# Nanobody variants against a Mucilaginibacter YCII-related domain-containing protein

A lysine with a long hydrocarbon stem and a charged tip sat on a strand at the binding site of the target, a YCII-related domain-containing protein from Mucilaginibacter. The site also included strand glutamates and a largely hydrophobic patch where helix met strand. All structures and binding effects described here were computed, and none was measured.

Target sequence: MIHASAYKDPHHVMLFFEEITNAANHQQCLTDRVGYYEELKSNGKVVISGNFWNQDKNFVIVSVSNDDELLHIIENDPAIKQNVLELVKAMPF

Starting nanobody (VHH) sequence: QVQLQESGGGLVQPGGSLRLSCAASGFTFLFSRYYWVRQAPEKGLEWVSTISAVGGTTYYKESVKGRFTVSRDNAKNTLYLQMNSLKPEDAAQYYCATGFGRESVEGLDYRGQGTQVTVSS

The two are predicted to dock like this:
């Protein structure tokens, strides 16, 4: 936990994801991922998700209180676990 | 804001091994993609290996596959390159770097000052 103790209020982080492999061949994983982020949204942890103008990149905006929470969300993303997507960058705002 | 410091270079014989380290400081170590790149005298910068943010996926230049292993220790904010079966063509200044590229030197944001690897009989 590198700086998690420094913030107590949630803040927004934009997560940028990129396809490792052709995501069209992994439809069940992408369906599971939708459910994953919908559950997080219902718990107030996801603000919005979307695709950029090219389809091999997408983003999720999360509301997190520390880096450990952020890491947990990323590590349990079905597309991360199955090596369909990878995280390119996390950008707090 | 990331600061990178490479270490572990040295002189080895062909077939030998070295383990390079890259100490990283900064808020974003876990959430950044990292590279090893190298530069031999009078040659351009060459991509060697990439490890994804959060440490899941690794990528290697074809000529080093099976001999080099990139890894990270998130508790120590340290990136490693284990180099086995070293060849004279691996001799170079090695840098760790961060950026947006995956399997290239394009899009590098930062790199350290490097550490020298020399392979000679």
């Amino acid at each position: 936990m590198i700086h998690a103790s420094a913030y107590k209020d949630p803040h927004h982080v934009m997560l940028f994801f990129e396809e490792i492999t052709n995501a069209a061949n992994h439809q069940q994983c992408l369906t599971d991922r939708v459910g994953y982020y919908e559950e997080l949204k219902s718990n107030g942890k996801v603000v919005i998700s979307g695709n950029f103008w090219n389809q091999d990149k997408n983003f999720v905006i999360v509301s997190v209180s520390n880096d450990d929470e952020l890491l947990h969300i990323i590590e349990n993303d079905p597309a991360i676990k199955q090596n369909v997507l990878e995280l390119v960058k996390a950008m707090p705002f | 804001q990331v600061q990178l410091q490479e270490s572990g270079g040295g002189l080895v014989q062909p077939g030998g091994s070295l383990r390079l380290s890259c100490a990283a400081s900064g808020f974003t170590f876990l959430f950044s993609r990292y590279y090893w790149v190298r530069q031999a005298p009078e040659k351009g910068l060459e991509w060697v290996s990439t490890i994804s943010a959060v440490g899941g996926t690794t990528y290697y230049k074809e000529s080093v596959k099976g001999r080099f292993t990139v890894s990270r220790d998130n508790a120590k904010n340290t990136l490693y390159l284990q180099m086995n079966s070293l060849k004279p063509e691996d001799a170079a200044q090695y840098y760790c770097a961060t950026g947006f590229g995956r399997e290239s030197v394009e899009g590098l944001d930062y790199r350290g000052q490097g550490t020298q690897v020399t392979v000679s009989s």

Numbering runs sequentially along each chain and follows no antibody scheme. Each round made one binder edit to the current lead, the best design up to that point.

## Round 1: Phe100Glu

The calculation was about neutral on Phe100Glu, in CDR3. The phenylalanine had rested against target Val88 and Lys89. Glutamate kept the Val88 contact and formed a salt bridge with Lys89, so the charge pairing may have compensated for the lost ring. The starting design remained the current lead.

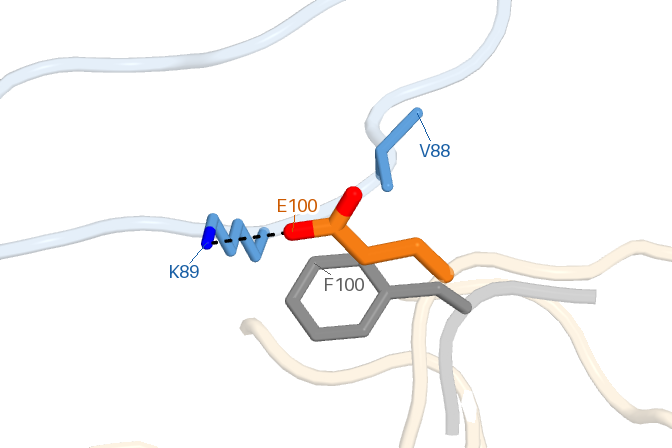
Phe100Glu beside target Val88 and Lys89, with the old side chain in gray, the new one in orange and target residues in blue. Throughout, dashed lines are the polar contacts of just the one model drawn; the text follows the consensus of the predictions, so the two can differ.

## Round 2: Ser32His

Ser32His, in CDR1, was strongly favored by the calculation and became the current lead. Serine had made no consistent contact, whereas histidine lay against target Lys89 and hydrogen-bonded to the backbone of target Ala90. Its longer reach and polar ring probably suited this strand, outweighing the loss of contact between binder Phe27 and target Pro92.

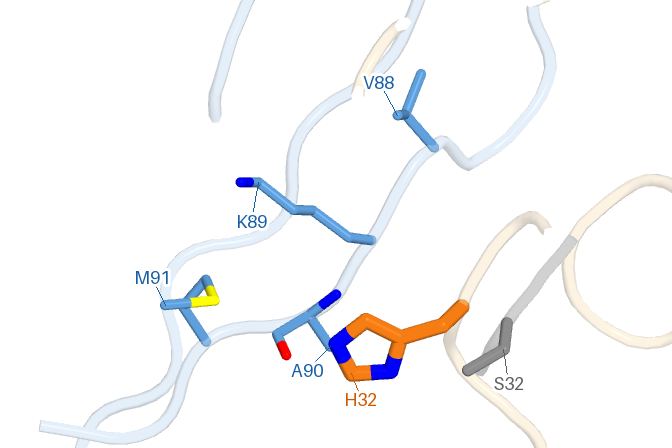
Ser32His with target Val88, Lys89, Ala90 and Met91.

## Round 3: Phe100Asp

The calculation strongly disfavored Phe100Asp, and it was dropped. In the current lead, the ring touched target Phe16, Val88 and Lys89, while aspartate offered only a salt bridge to Lys89. That lysine also lost its packing with binder His32 and its salt bridge with binder Asp109, and gains elsewhere did not compensate. Aspartate may have been too short to retain the Val88 contact that glutamate kept, although the two were tried in different backgrounds.

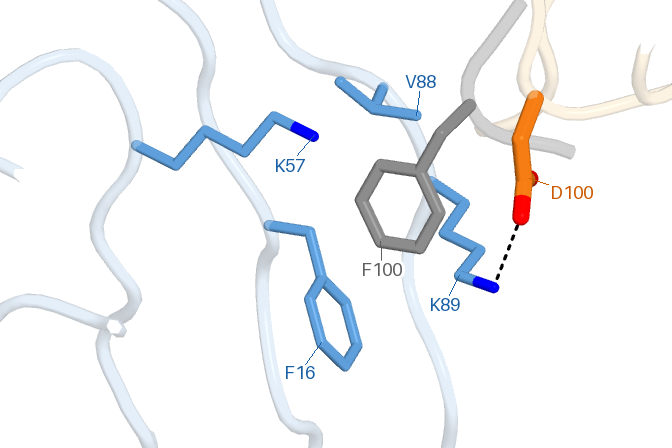
Phe100Asp near target Phe16, Lys57, Val88 and Lys89.

## Round 4: Phe31Asn

Phe31Asn, in CDR1, was heavily disfavored. The phenylalanine had nestled among target Asp67, Leu70, Leu71, Ile74, Leu87 and Ala90, with a main-chain hydrogen bond to Ala90. The variant could not be placed reliably on the target, so its contacts were unknown. A small polar amide was probably a poor substitute in this mostly hydrophobic patch, and Phe31 stayed.

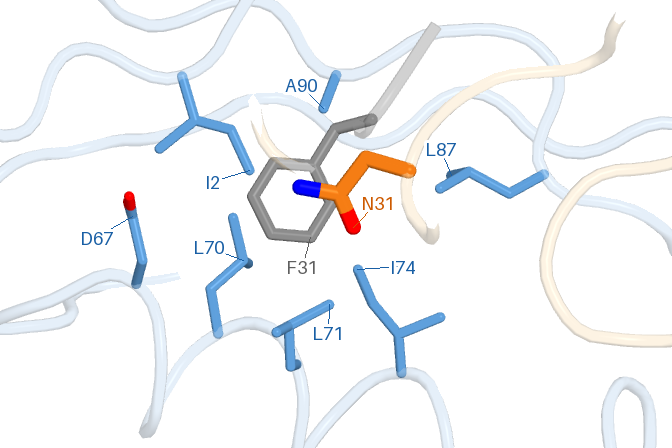
Phe31Asn among target residues including Asp67, Leu70, Leu71, Ile74, Leu87 and Ala90.

## Round 5: Arg33Tyr

Arg33Tyr, also in CDR1, was disfavored by a wide margin and was discarded. Arginine had formed salt bridges with target Glu18 and Glu86, and had both packed against target Val88 and paired with its backbone. With tyrosine, the calculation gave no trustworthy arrangement of the complex. Removing the positive charge beside the glutamates was a likely cause.

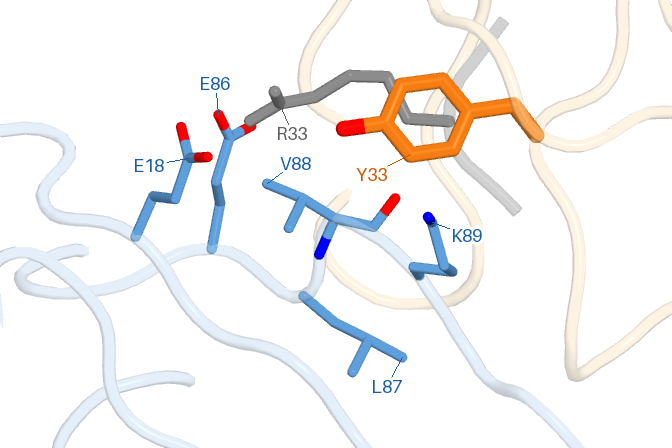
Arg33Tyr with target Glu18, Glu86, Leu87, Val88 and Lys89.

## Round 6: Ala53Val

The CDR2 edit Ala53Val was strongly disfavored, leaving the current lead unchanged. Alanine had fitted against target Leu87, but valine held no stable contact. Next door, binder Val54 traded target Leu71 for Ile74, and binder Ser52 settled against target Glu86. This suggested that the branched side chain nudged the loop out of position.

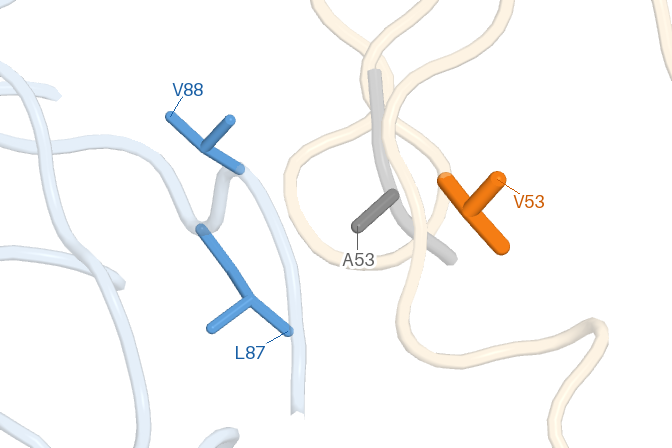
Ala53Val beside target Leu87 and Val88.

## Round 7: Phe100Leu

The calculation heavily disfavored Phe100Leu, so phenylalanine was retained. Leucine still reached target Phe16 and Lys89 but missed Val88, and the salt bridge from binder Asp109 to Lys89 disappeared. Aspartate had incurred the same losses, while glutamate had kept Val88. Reaching that valine may therefore have mattered more than hydrophobicity alone.

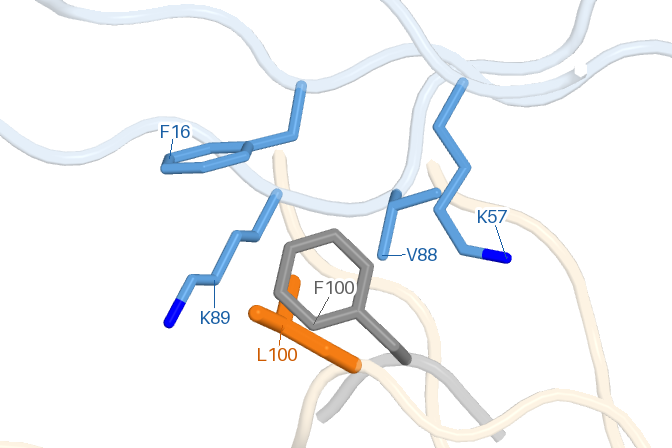
Phe100Leu with target Phe16, Lys57, Val88 and Lys89.

## Round 8: Ala53Ile

Ala53Ile was sharply disfavored and was set aside. Like valine, isoleucine lost alanine's contact with target Leu87. Binder Val54 again left target Leu71, this time meeting Ile74 and Leu87. Both results pointed to a space too tight for a larger, β-branched side chain.

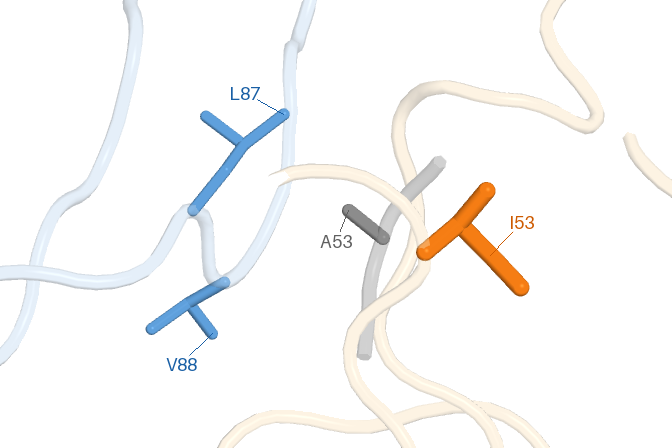
Ala53Ile next to target Leu87 and Val88.

## Round 9: Arg33Asp

The charge reversal Arg33Asp was strongly disfavored, and arginine stayed. The salt bridges to target Glu18 and Glu86 were no longer possible, and no reliable binding geometry emerged. Aspartate would be expected to repel those glutamates. Since neutral tyrosine also fared badly, losing the arginine may have been enough.

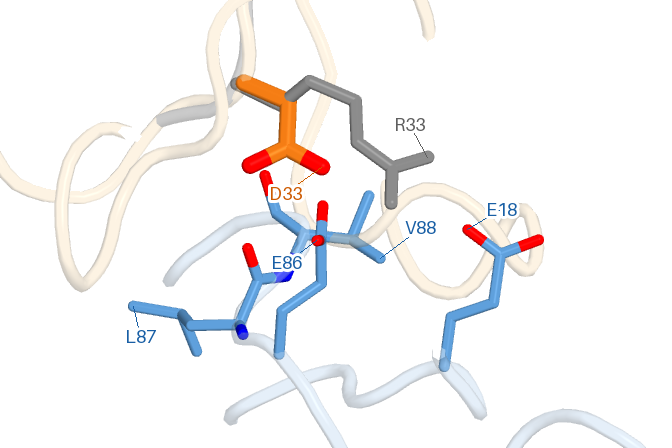
Arg33Asp, laid onto the earlier design's pose, with target Glu18, Glu86, Leu87 and Val88.

## Round 10: Glu106Asp

Glu106Asp, in CDR3, was neither clearly favored nor disfavored and was not carried forward. Neither side chain engaged the target consistently, which probably explained why shortening it while keeping its charge mattered little.

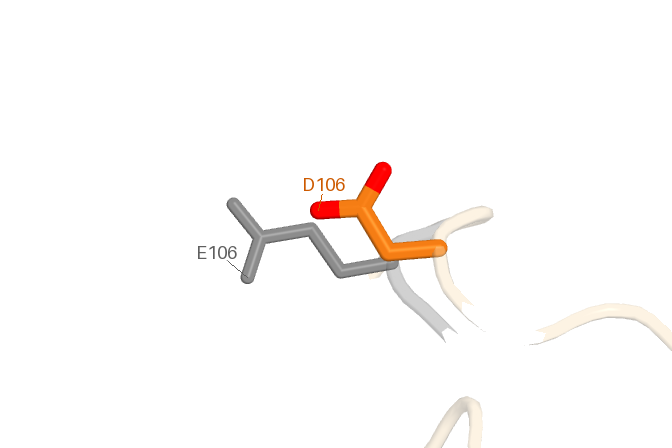
Glu106Asp, with no target residue close enough to be drawn.

## Round 11: His32Asn

The calculation disfavored His32Asn, and the current lead kept histidine. In place of the packing on target Lys89 and the hydrogen bond to Ala90, asparagine only grazed target Val88, Lys89 and Ala90. Binder Phe27 regained target Pro92. Like serine, asparagine seemed too small to engage the strand as the ring did.

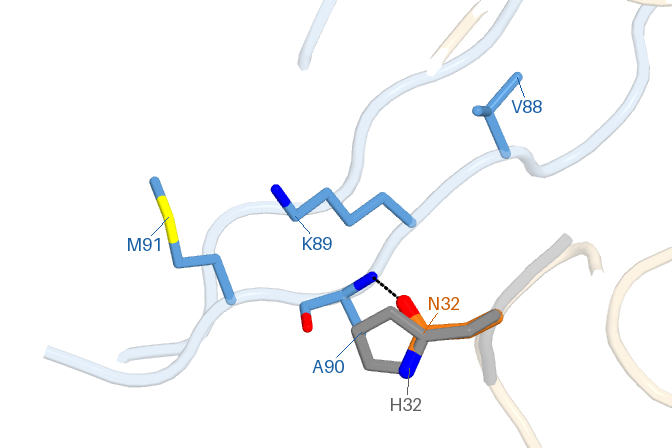
His32Asn alongside target Val88, Lys89, Ala90 and Met91.

## Round 12: Ser52Tyr

Ser52Tyr, in CDR2, was heavily disfavored and went no further. Serine had only brushed target Glu86, whereas tyrosine pressed against it and hydrogen-bonded to target Glu18. However, binder Tyr59 lost its hydrogen bond and packing with Glu86. The new ring apparently made its contacts at a neighbor's expense.

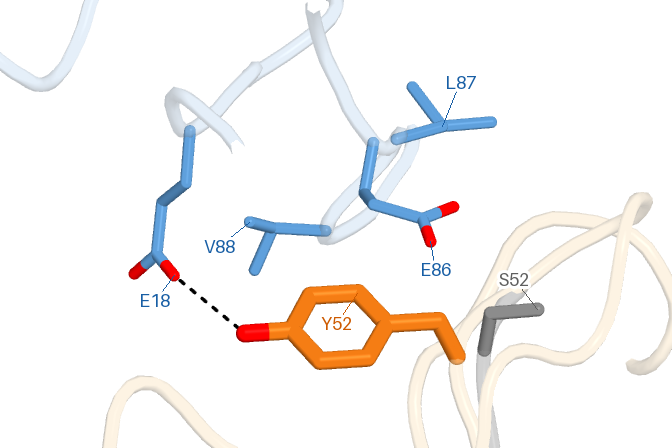
Ser52Tyr with target Glu18, Glu86, Leu87 and Val88.

## Round 13: Asp109Ile

The calculation strongly disfavored Asp109Ile, in CDR3, so aspartate was kept. Its salt bridge with target Lys89 gave way to a glancing touch from isoleucine. Binder His32 gained a hydrogen bond to the lysine, but this presumably could not replace a negatively charged partner.

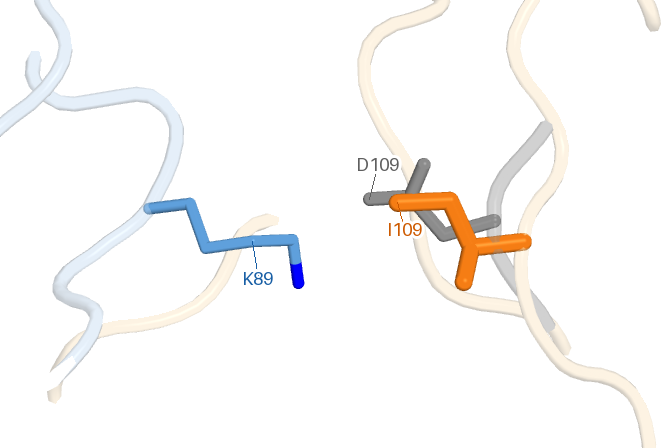
Asp109Ile beside target Lys89.

## Round 14: Ser52Asn

Ser52Asn was disfavored by a large margin and was not adopted. Asparagine turned serine's faint contact with target Glu86 into packing and a hydrogen bond, and binder Arg102 gained a salt bridge to the same glutamate. Yet binder Tyr59 again lost its packing there. Both replacements for serine may have crowded Tyr59 away from its preferred fit.

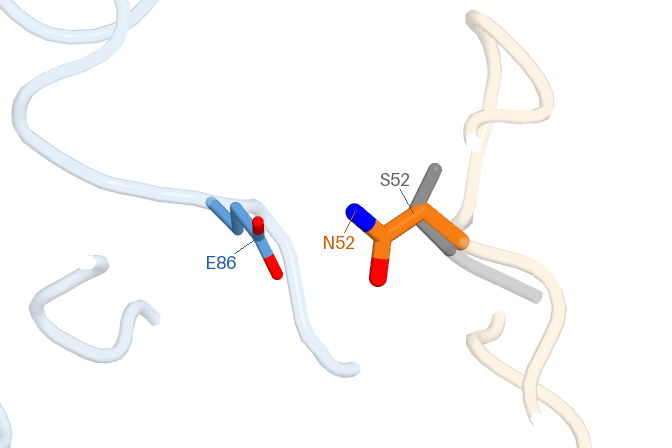
Ser52Asn next to target Glu86.

## Round 15: Gly55Arg

The calculation favored Gly55Arg, in CDR2, and it joined His32 in the current lead. Glycine had no lasting contact, while arginine hydrogen-bonded to target Asn83 and to the backbone of target Ile80 and Lys81. Its long, donor-rich side chain plausibly suited the carbonyls where that helix gave way to a loop.

Other contacts shifted too and may have contributed. Binder Phe27, Thr28 and Phe100 picked up target Pro92, Asp67 and Glu18, respectively, while binder Arg102 lost its links to target Glu18 and Glu19.

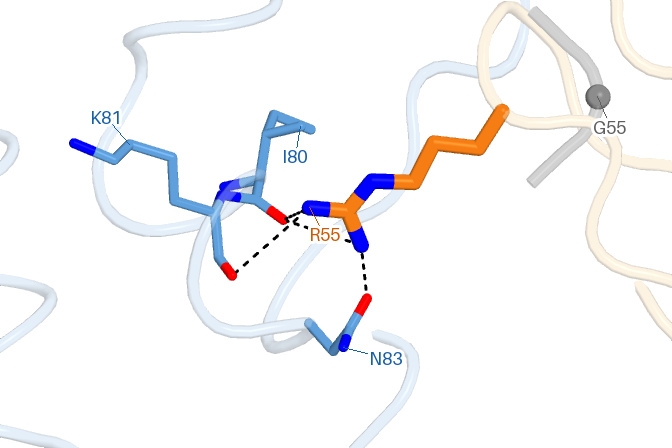
Gly55Arg with target Ile80, Lys81 and Asn83.

## Round 16: Tyr34Met

Tyr34Met, in CDR1, was favored by the calculation and entered the current lead. Neither residue made steady contact with the target. Binder Ser52 gained packing on target Glu86, while binder Phe27 and Thr28 lost their contacts with target Pro92 and Asp67. These changes did not explain the improvement.

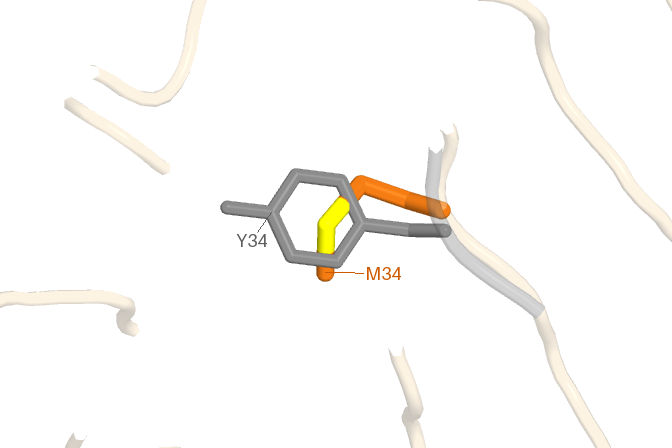
Tyr34Met, with no target residue near enough to be shown.

## The final design

The best design overall carried Ser32His, Tyr34Met and Gly55Arg. The calculation strongly favored it over the start and modelled its interface with confidence.

Final sequence: QVQLQESGGGLVQPGGSLRLSCAASGFTFLFHRMYWVRQAPEKGLEWVSTISAVRGTTYYKESVKGRFTVSRDNAKNTLYLQMNSLKPEDAAQYYCATGFGRESVEGLDYRGQGTQVTVSS

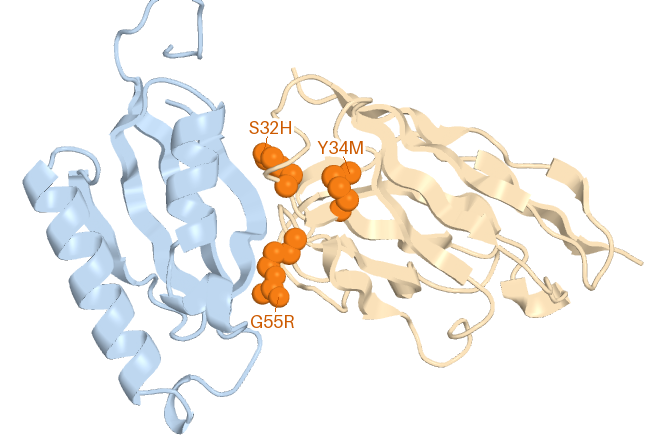
The whole final complex, with the target in pale blue, the binder in pale orange and the side chains changed by Ser32His, Tyr34Met and Gly55Arg as orange spheres.

## What this target wants from a binder

The predictions favored an interface built around CDR1. There, the aromatic Phe31 filled the target's hydrophobic patch, the polar ring of His32 met target Lys89 and the Ala90 backbone, and the positive Arg33 paired with target Glu18 and Glu86. In CDR3, they favored Phe100 across target Phe16, Val88 and Lys89, with the acidic Asp109 balancing the lysine's charge.

In CDR2, predicted binding was best with small residues at binder positions 52 and 53, which left Tyr59 on target Glu86 and Val54 on target Leu71. A long hydrogen-bond donor was favored at position 55, although Arg55 kept only its bond to the target Ile80 backbone in the final model. Binder Met34 was preferred to tyrosine without an evident interface role.

The predictions argued against a small polar residue at binder position 31, removing the charge at 33 or 109, aspartate or leucine at 100, and extra bulk at 52 or 53. The favored edits that added direct contacts did so from previously unengaged positions, while the core packing stayed in place.